Shaping a nanobody against an addiction module antidote protein

A lone tryptophan sits in a loop near the start of the target, an addiction module antidote protein from Hyphomicrobiales, at the edge of a mostly helical binding site. The binder is a nanobody of 120 residues. All structures and outcomes here come from computation, and none was measured experimentally.

Target sequence: MAIETTPWEGTELLTSDEAIQAYLEIAFEDGDTKDIAMALGNIAKAKGMTHVAKEAGITREALYKSLSEKGDPKLSTLLGVMKALGLQLTVTPAHEAA

Starting nanobody: QVQLQESGGGLVQPGGSLRLSCAASGSTFELNIMGWYRQTPGNQRELVATIIGVGYTGYADSLKGRFTISRENAENTVYLQMNSLKPEDTAIYYCKYFILSIGQPDDIYWGQGTQVTVSS

This is the structural model for those sequences.
């Protein structure tokens, strides 16, 4: 029997720009590579892993590995994934965290 | 591994206000999503509000403007401020805490619930 899910359960929350931004802000705040990889992985899952991998120019398997909890993606993979997700890196001064 | 403790429920007159709280403890994780759900007898649990960090909140359409979810990350505690309460808001309110995963099932935790009764 098919089970109906709400759009706000699990990964589906990570499809709006506002939710994605809030989620990534948590991950980037401490700069932990594992948290960043995990956050991008869950966003990619919400947007479609195969689609994101294709847009990033890597295999789906490589994307899973790079964005898993033990992943340490290359900068090129990170940038490719972010572009595939419609995201852009910018730099602001680290005022209070320093 | 995560334990959730809800509080703040009770009996209130129509038009009144209540503030629910949910404290998360145990093996908590910073990349979490929290929210409030409610359930009336004979019905499915329905979403009330959800929060990611301190920057994103989402609400069921029918509750916008009356309910506000907020969070203090240092305490791992979320709040639900409920204003202009109506009899139809009578329900058991549950806190949910979950951690998303890409290669395994999400970790989902529920509180025991706190009763809110709106009656004159």
């Amino acid at each position: 029997m098919a089970i109906e899910t709400t759009p706000w359960e699990g990964t589906e929350l990570l499809t709006s720009d506002e939710a994605i931004q809030a989620y990534l802000e948590i991950a980037f705040e401490d700069g932990d590579t594992k948290d960043i990889a995990m956050a991008l992985g869950n966003i990619a899952k919400a947007k479609g892993m195969t689609h994101v991998a294709k847009e990033a120019g890597i295999t789906r398997e490589a994307l899973y590995k790079s964005l898993s909890e033990k992943g340490d993606p290359k900068l090129s993979t990170l940038l490719g994934v972010m572009k595939a997700l419609g995201l852009q890196l910018t730099v602001t001064p680290a005022h209070e965290a320093a | 591994q995560v334990q959730l403790q809800e509080s703040g429920g009770g009996l209130v007159q129509p038009g009144g206000s209540l503030r629910l709280s949910c404290a998360a403890s145990g093996s908590t994780f910073e990349l979490n999503i929290m929210g409030w759900y409610r359930q009336t007898p004979g019905n499915q649990r329905e979403l009330v509000a959800t929060i990611i960090g301190v920057g994103y909140t989402g609400y069921a359409d029918s509750l916008k403007g009356r309910f506000t979810i907020s969070r203090e990350n240092a305490e791992n505690t979320v709040y639900l401020q409920m204003n202009s309460l109506k009899p139809e808001d009578t329900a058991i309110y549950y806190c949910k805490y979950f951690i998303l995963s890409i290669g395994q099932p999400d970790d989902i935790y529920w509180g025991q619930g706190t009763q809110v009764t709106v009656s004159s």

Residues are numbered sequentially along each chain, not by an antibody scheme. Mutations are always in the binder. Each variant is made from the best design so far and compared with it, and its mutations are dropped unless stated otherwise.

In the binder's CDR3 loop, S101 makes a backbone hydrogen bond to target K45, and I102 rests against target G41, N42, K45 and Y64. Are S to R at position 101 and I to F at position 102 expected to enhance or reduce affinity?

Prediction: Enhance it, and both mutations are carried forward. F102 extends to target M49, L67 and S68, while R101 only grazes the target. The larger ring probably fills this partly hydrophobic patch better, though the two effects are not separated.

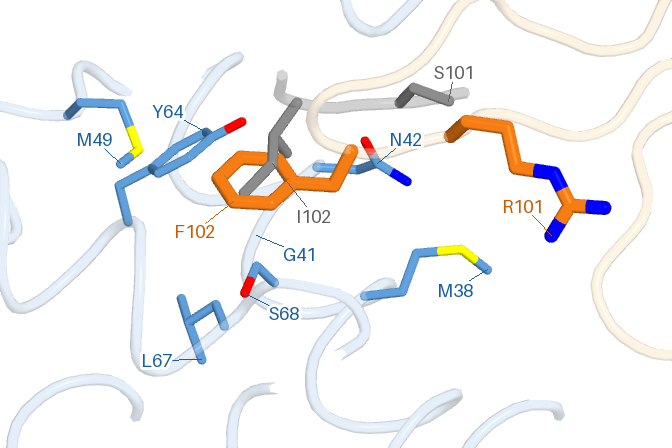
I to F at position 102 and S to R at position 101 near target N42, M49, Y64 and L67, with old side chains gray, new ones orange and target residues blue. Only one of the repeated predictions is pictured each time, with dashes for its possible hydrogen bonds; the text goes by what most predictions agree on, which may be fewer bonds.

Binder L31, in CDR1, lies against target Y23, I26, A27 and A39, and F102 occupies the Y64 patch. With L to G at position 31 and F to Y at position 102, would the complex be more or less stable?

Prediction: Much less stable, with no reliable binding arrangement. Glycine removes a hydrophobic side chain from a hydrophobic surface, a plausible cause, although the tyrosine may contribute.

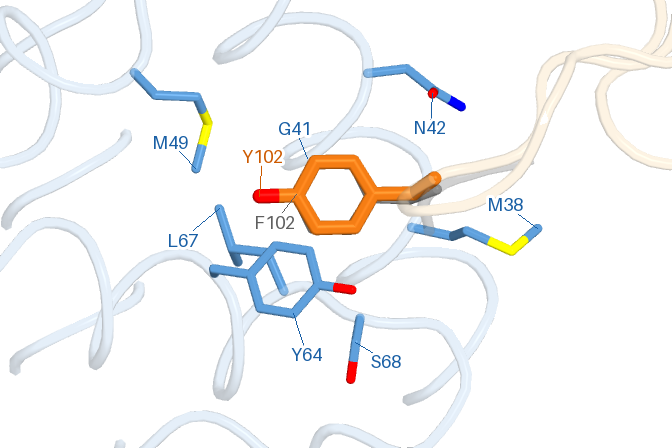
F to Y at position 102, with target M49, Y64 and L67.

Binder R101 brushes target M38, N42 and K45, next to F102 in the Y64 patch. Is binding preserved with R to S at position 101 and F to Y at position 102?

Prediction: No, it is greatly reduced, and the binder has no dependable placement. That leaves no contacts to explain why such modest changes cost so much.

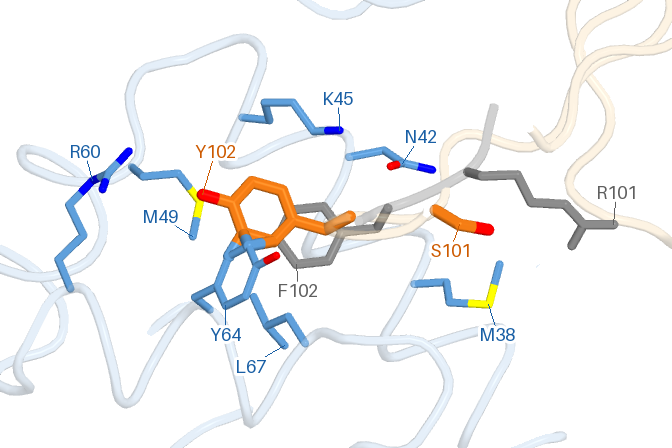
F to Y at position 102 and R to S at position 101, with target M38, K45 and Y64.

Binder I33 sits against target L13, and G53, in CDR2, skims target I26. Are I to F at position 33 and G to S at position 53 expected to strengthen or weaken binding?

Prediction: Weaken it. The binder shifts, F33 meets target G10 instead, and S53 still skims I26. Despite some new contacts, binder I52 loses target A19 and A22, and L100 loses target L14. Added bulk at either position may displace these neighbours.

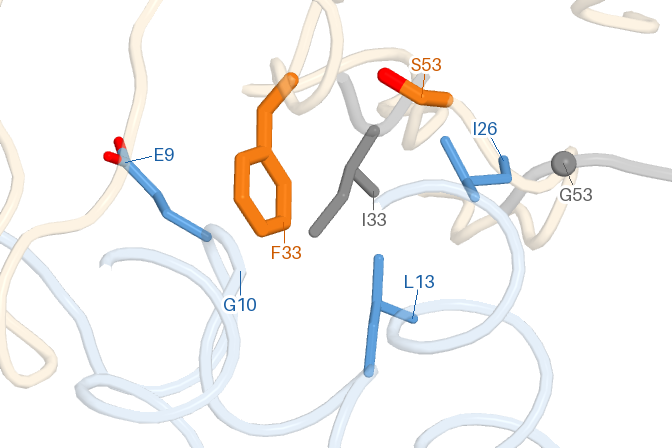
I to F at position 33 and G to S at position 53, with target G10, L13 and I26.

Binder G58 makes no lasting contact, while F102 touches target M49, Y64 and L67, among others. If G to L at position 58 and F to Y at position 102 went in, would stability rise or fall?

Prediction: It stays about equal, and neither mutation is kept. L58 reaches the target's tryptophan, W8, while Y102 stays in the patch but loses target N42 and M49. A gain may offset a loss. Tyrosine can evidently fit here, so it alone is unlikely to explain the earlier collapses.

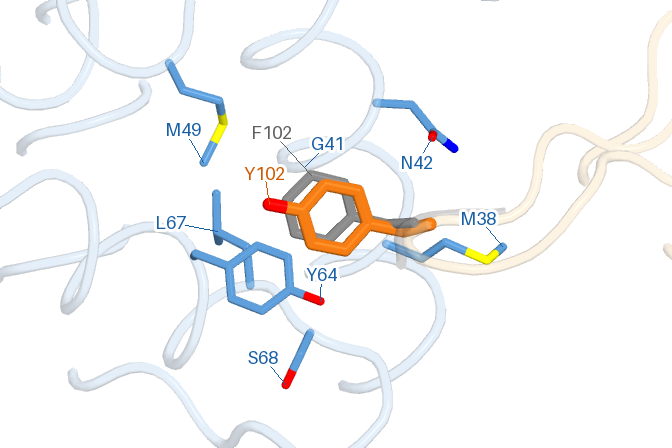
F to Y at position 102, with target N42, M49 and Y64.

Binder I52 nestles against target A19, A22 and Y23, and R101 has only glancing contacts. Does binding hold up with I to F at position 52 and R to S at position 101?

Prediction: No, it is reduced. F52 trades target A19 for I26, binder L31 loses target A39, and S101 grazes the same residues as the arginine. The ring may be too bulky for this helix face, though losing arginine could also matter.

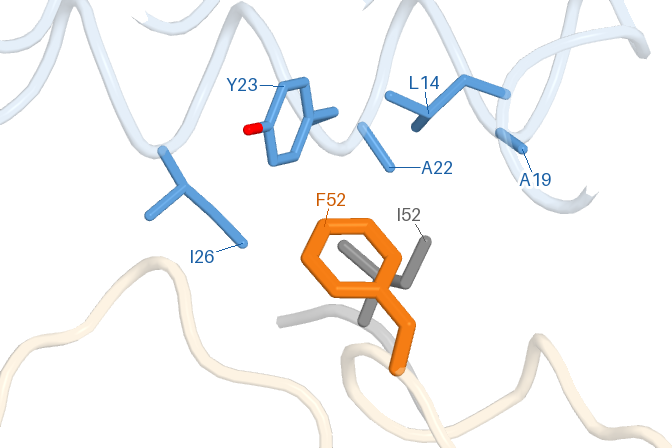
I to F at position 52, with target A19, A22, Y23 and I26.

Binder L31 covers the hydrophobic surface around target Y23, and F102 the patch around target Y64. Are L to K at position 31 and F to Y at position 102 expected to raise or lower affinity?

Prediction: Lower it sharply. The binder docks differently: K31 forms a salt bridge with target D30, and Y102 moves onto target Y23, A27, D35 and A39. Burying a charge in leucine's place is probably too costly.

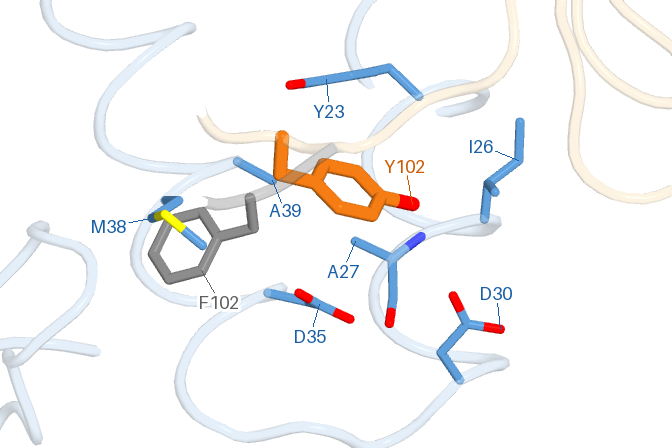
F to Y at position 102 near target Y23, A27 and A39, with the earlier binder overlaid on the variant's pose.

Binder T50 and G53 lightly touch target L13 and I26, respectively. Would T to W at position 50 and G to M at position 53 make the complex more or less stable?

Prediction: Far less stable. W50 presses against L13 and M53 against I26, so the contacts do not explain the drop. Crowding, or the loss of glycine's backbone freedom, is possible.

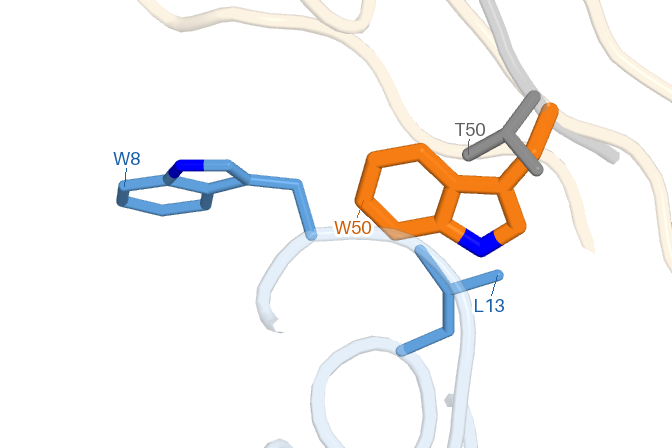
T to W at position 50, with target W8 and L13.

Binder L31 contacts target Y23 and I26, and F102 contacts target Y64 and L67. Is binding retained with L to I at position 31 and F to Q at position 102?

Prediction: No, it falls steeply, and no convincing complex emerges. Polar glutamine probably replaces the ring poorly, and isoleucine's earlier branching may not fit where leucine does.

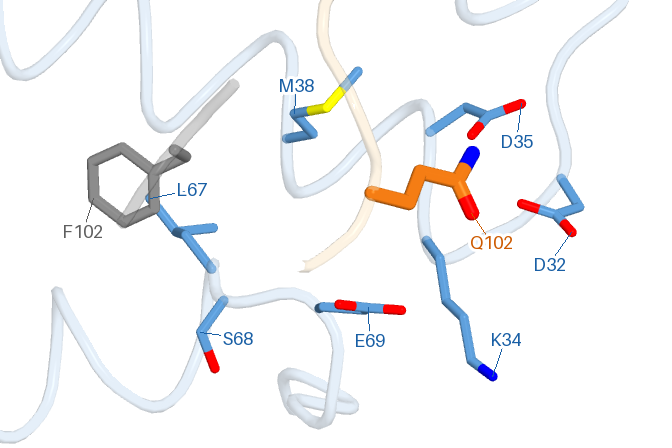
F to Q at position 102 near target M38, L67 and S68, with the variant overlaid on the earlier pose.

Binder L100 touches target G10, T11 and L14 and hydrogen bonds through its backbone to target N42, while F102 lies against target Y64. Are L to T at position 100 and F to R at position 102 expected to help or hurt affinity?

Prediction: Hurt it badly, leaving the binder's placement uncertain. Two hydrophobic side chains become polar or charged at once, which probably removes much of CDR3's grip.

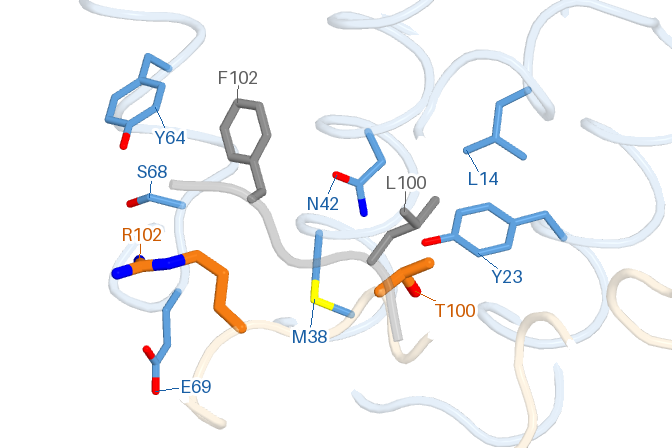
L to T at position 100 and F to R at position 102 near target L14, N42 and Y64, with the variant overlaid on the earlier pose.

Binder G53 just reaches target I26, and G103 just reaches target Y64. With G to A at position 53 and G to R at position 103, would the complex gain or lose stability?

Prediction: It loses a great deal. R103 forms salt bridges with target D32 and D35, and A53 has no lasting contact. The binder shifts, and its L31, I52 and Y56 each give up hydrophobic contact, which the new charge pairs apparently cannot repay.

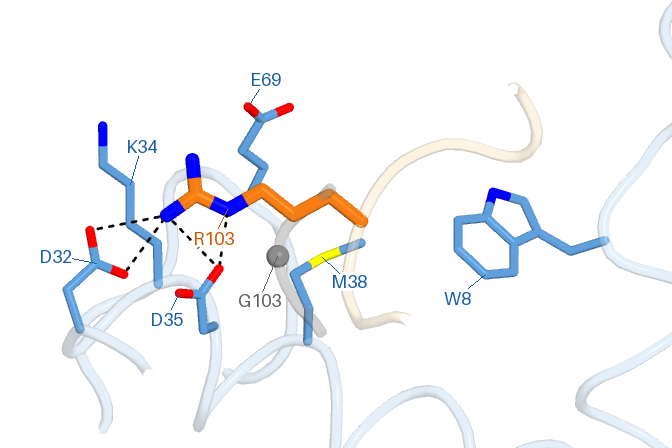
G to R at position 103 near target D32, K34 and D35, with the earlier binder overlaid on the variant's pose.

Binder I52 sits on the target helix at A19, A22 and Y23, and F102 in the Y64 patch. Is binding preserved with I to L at position 52 and F to K at position 102?

Prediction: No, it is much reduced, with no trustworthy pose. The likelier cause is lysine, which brings charge to a partly hydrophobic patch beside target K45, but leucine is not tested alone.

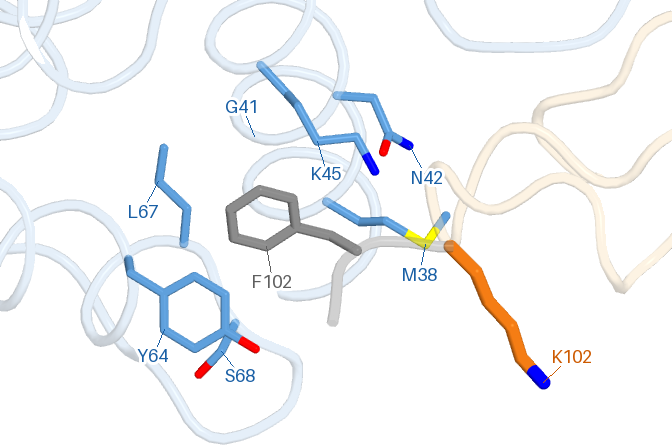
F to K at position 102 near target K45, Y64 and L67, with the variant overlaid on the earlier pose.

Binder E30 lies close to target D30, another acid, and G103 grazes target Y64. Are E to R at position 30 and G to S at position 103 expected to enhance or reduce affinity?

Prediction: Enhance it, and both join the best design so far. R30 forms salt bridges with target E29 and D30, S103 settles against target Y64 and S68, and F102 gains packing with target K45. Turning repulsion into attraction likely helps, and the serine may too.

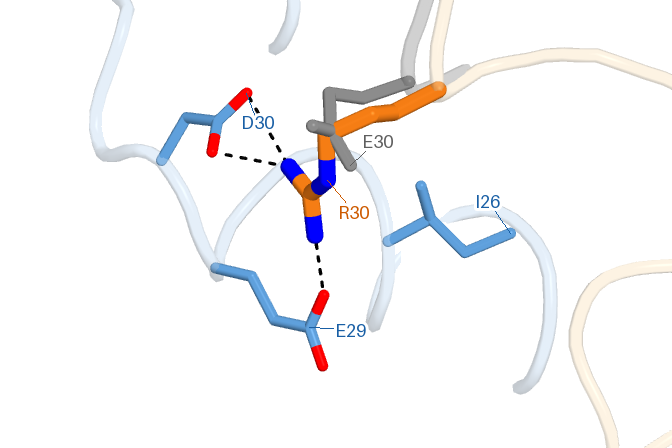
E to R at position 30, with target I26, E29 and D30.

Binder G53 skims target I26, and L100 contacts target G10, T11, L14 and N42. Would G to S at position 53 and L to I at position 100 leave the complex more or less stable?

Prediction: Much less stable. I100 keeps leucine's contacts and S53 brushes target A22, so contacts offer little explanation. Every variant replacing G53 fares worse, hinting that the loop needs glycine, though each carries a second mutation.

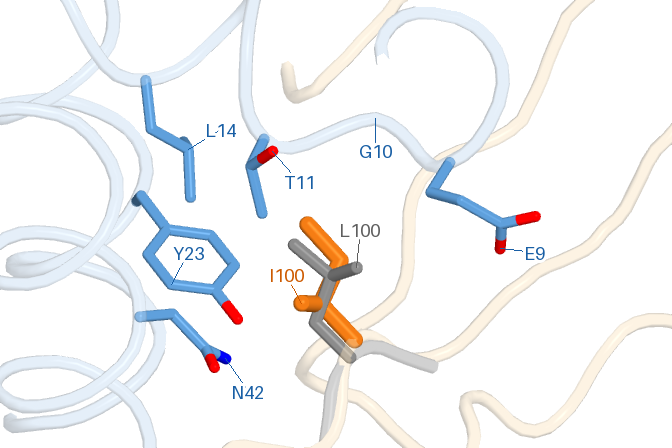
L to I at position 100, with target G10, T11, L14 and N42.

Binder K96 brushes target W8, while F102 fills its patch and makes backbone hydrogen bonds to target N42 and K45. Is binding maintained with K to R at position 96 and F to P at position 102?

Prediction: No, it is reduced. R96 gains a salt bridge with target E9, but P102 loses target M49, Y64, L67 and both hydrogen bonds, and binder Q104 loses its bond to target E69. Proline has neither an aromatic ring nor a backbone NH, which probably outweighs the gain.

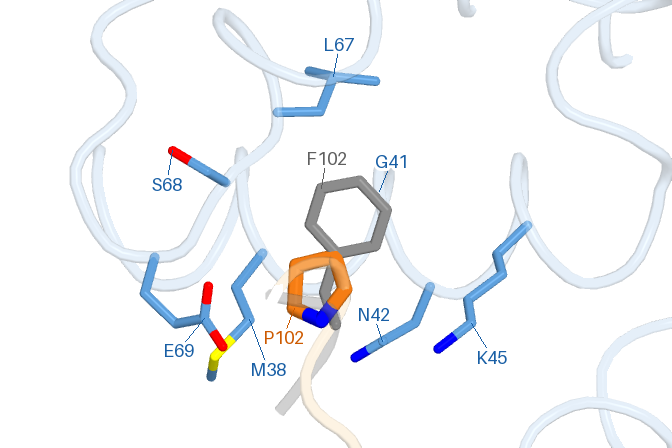
F to P at position 102, with target M38, G41, S68 and E69.

Binder F98 lightly touches target W8 and G10, and F102 lies against the residues around target Y64. Are F to V at position 98 and F to G at position 102 expected to raise or lower affinity?

Prediction: Lower it greatly. V98 rests on G10, and G102 keeps only the backbone hydrogen bonds. The binder shifts, loosening its F29 and I52. Backbone bonds alone seem unable to stand in for the ring.

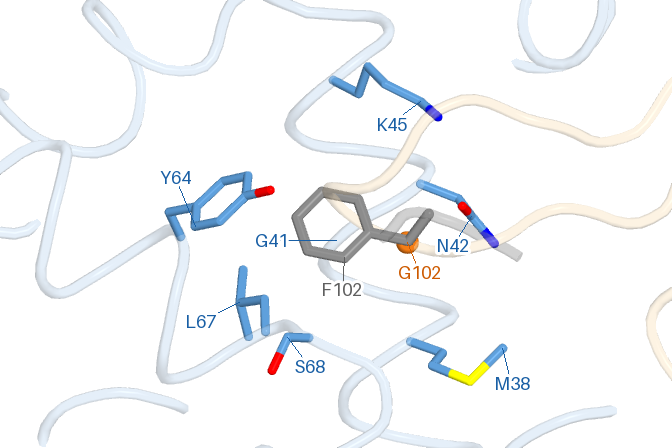
F to G at position 102, with target N42, K45, Y64 and L67.

Binder F29 leans on target D35 and M38, while Y59 has no regular partner. With F to I at position 29 and Y to R at position 59, would the complex be more or less stable?

Prediction: Less stable. Neither new residue holds a contact. Isoleucine is probably too short to reach M38, though an indirect effect of the arginine is possible.

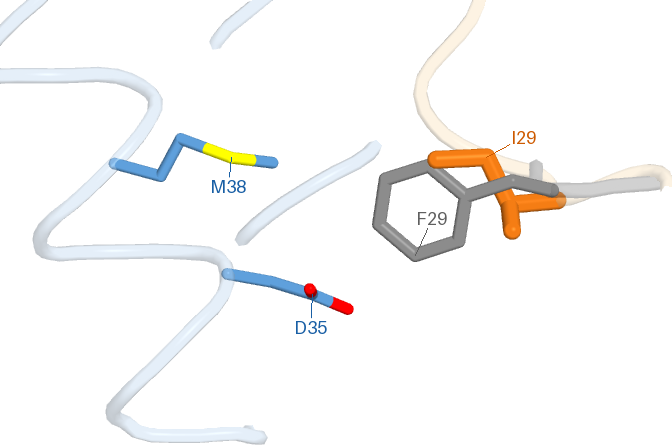
F to I at position 29, with target D35 and M38.

Binder G58 makes no lasting contact, and F98 grazes target W8 and G10. Is binding preserved with G to K at position 58 and F to I at position 98?

Prediction: Preserved and improved, so both are kept. K58 brushes target E12, and I98 brushes target E9 and L13. Binder L100 trades target G10 and T11 for W8, D106 hydrogen bonds to W8, and I33 gains target Y23. The benefit may come from these neighbours resettling, with lysine also suiting the acidic surroundings.

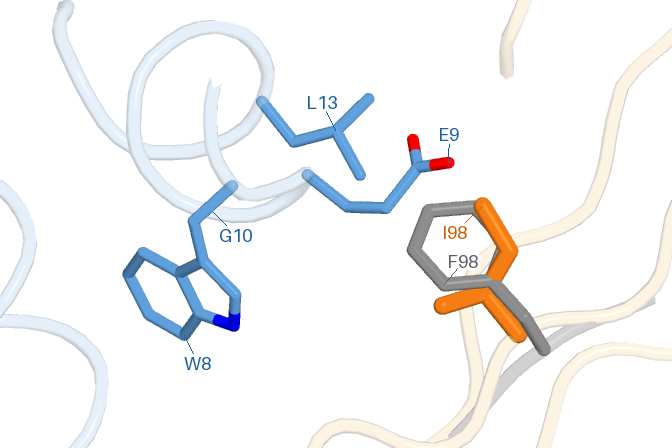
F to I at position 98, with target W8, E9, G10 and L13.

This variant is the best overall. It carries R30, K58, I98, R101, F102 and S103, has a confidently modelled interface, and is predicted to bind far better than the starting nanobody.

Final nanobody: QVQLQESGGGLVQPGGSLRLSCAASGSTFRLNIMGWYRQTPGNQRELVATIIGVGYTKYADSLKGRFTISRENAENTVYLQMNSLKPEDTAIYYCKYIILRFSQPDDIYWGQGTQVTVSS

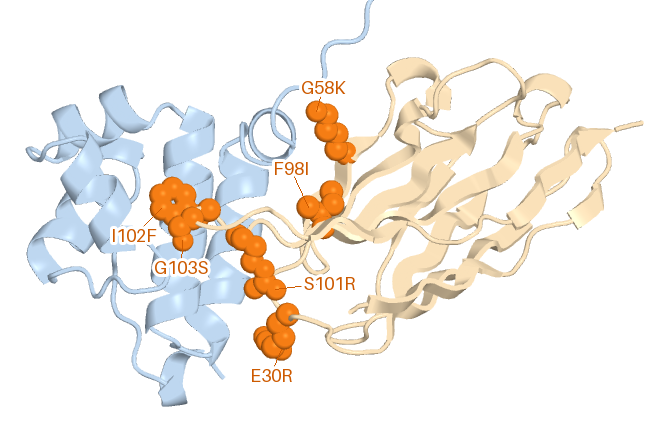
The final complex, with the target pale blue, the binder pale orange and side chains that differ from the start as orange spheres.

What does this target want from a binder? Mutations come in pairs here, so individual preferences are inferences, but the predictions favor a hydrophobic core. It has phenylalanine at binder position 102 against target M49, Y64 and L67, leucine at 31 and isoleucines at 33 and 52 around target Y23, leucine at 100 by target W8 and L14, and phenylalanine at 29 on target M38.

Around that core they favor positive charges facing the target's acids, with R30 at target E29 and D30 and K96 at target E9. A small polar residue suits position 103, and binder Q104 and D106 supply hydrogen bonds to target E69 and W8. R101, K58 and I98 belong to favored pairs, though they touch the target only lightly.

The predictions argue against an acid at position 30, replacing G53, adding bulk at 33, 50 or 52, putting glycine or charge at 31 or 102, and accepting a new salt bridge at the price of hydrophobic packing.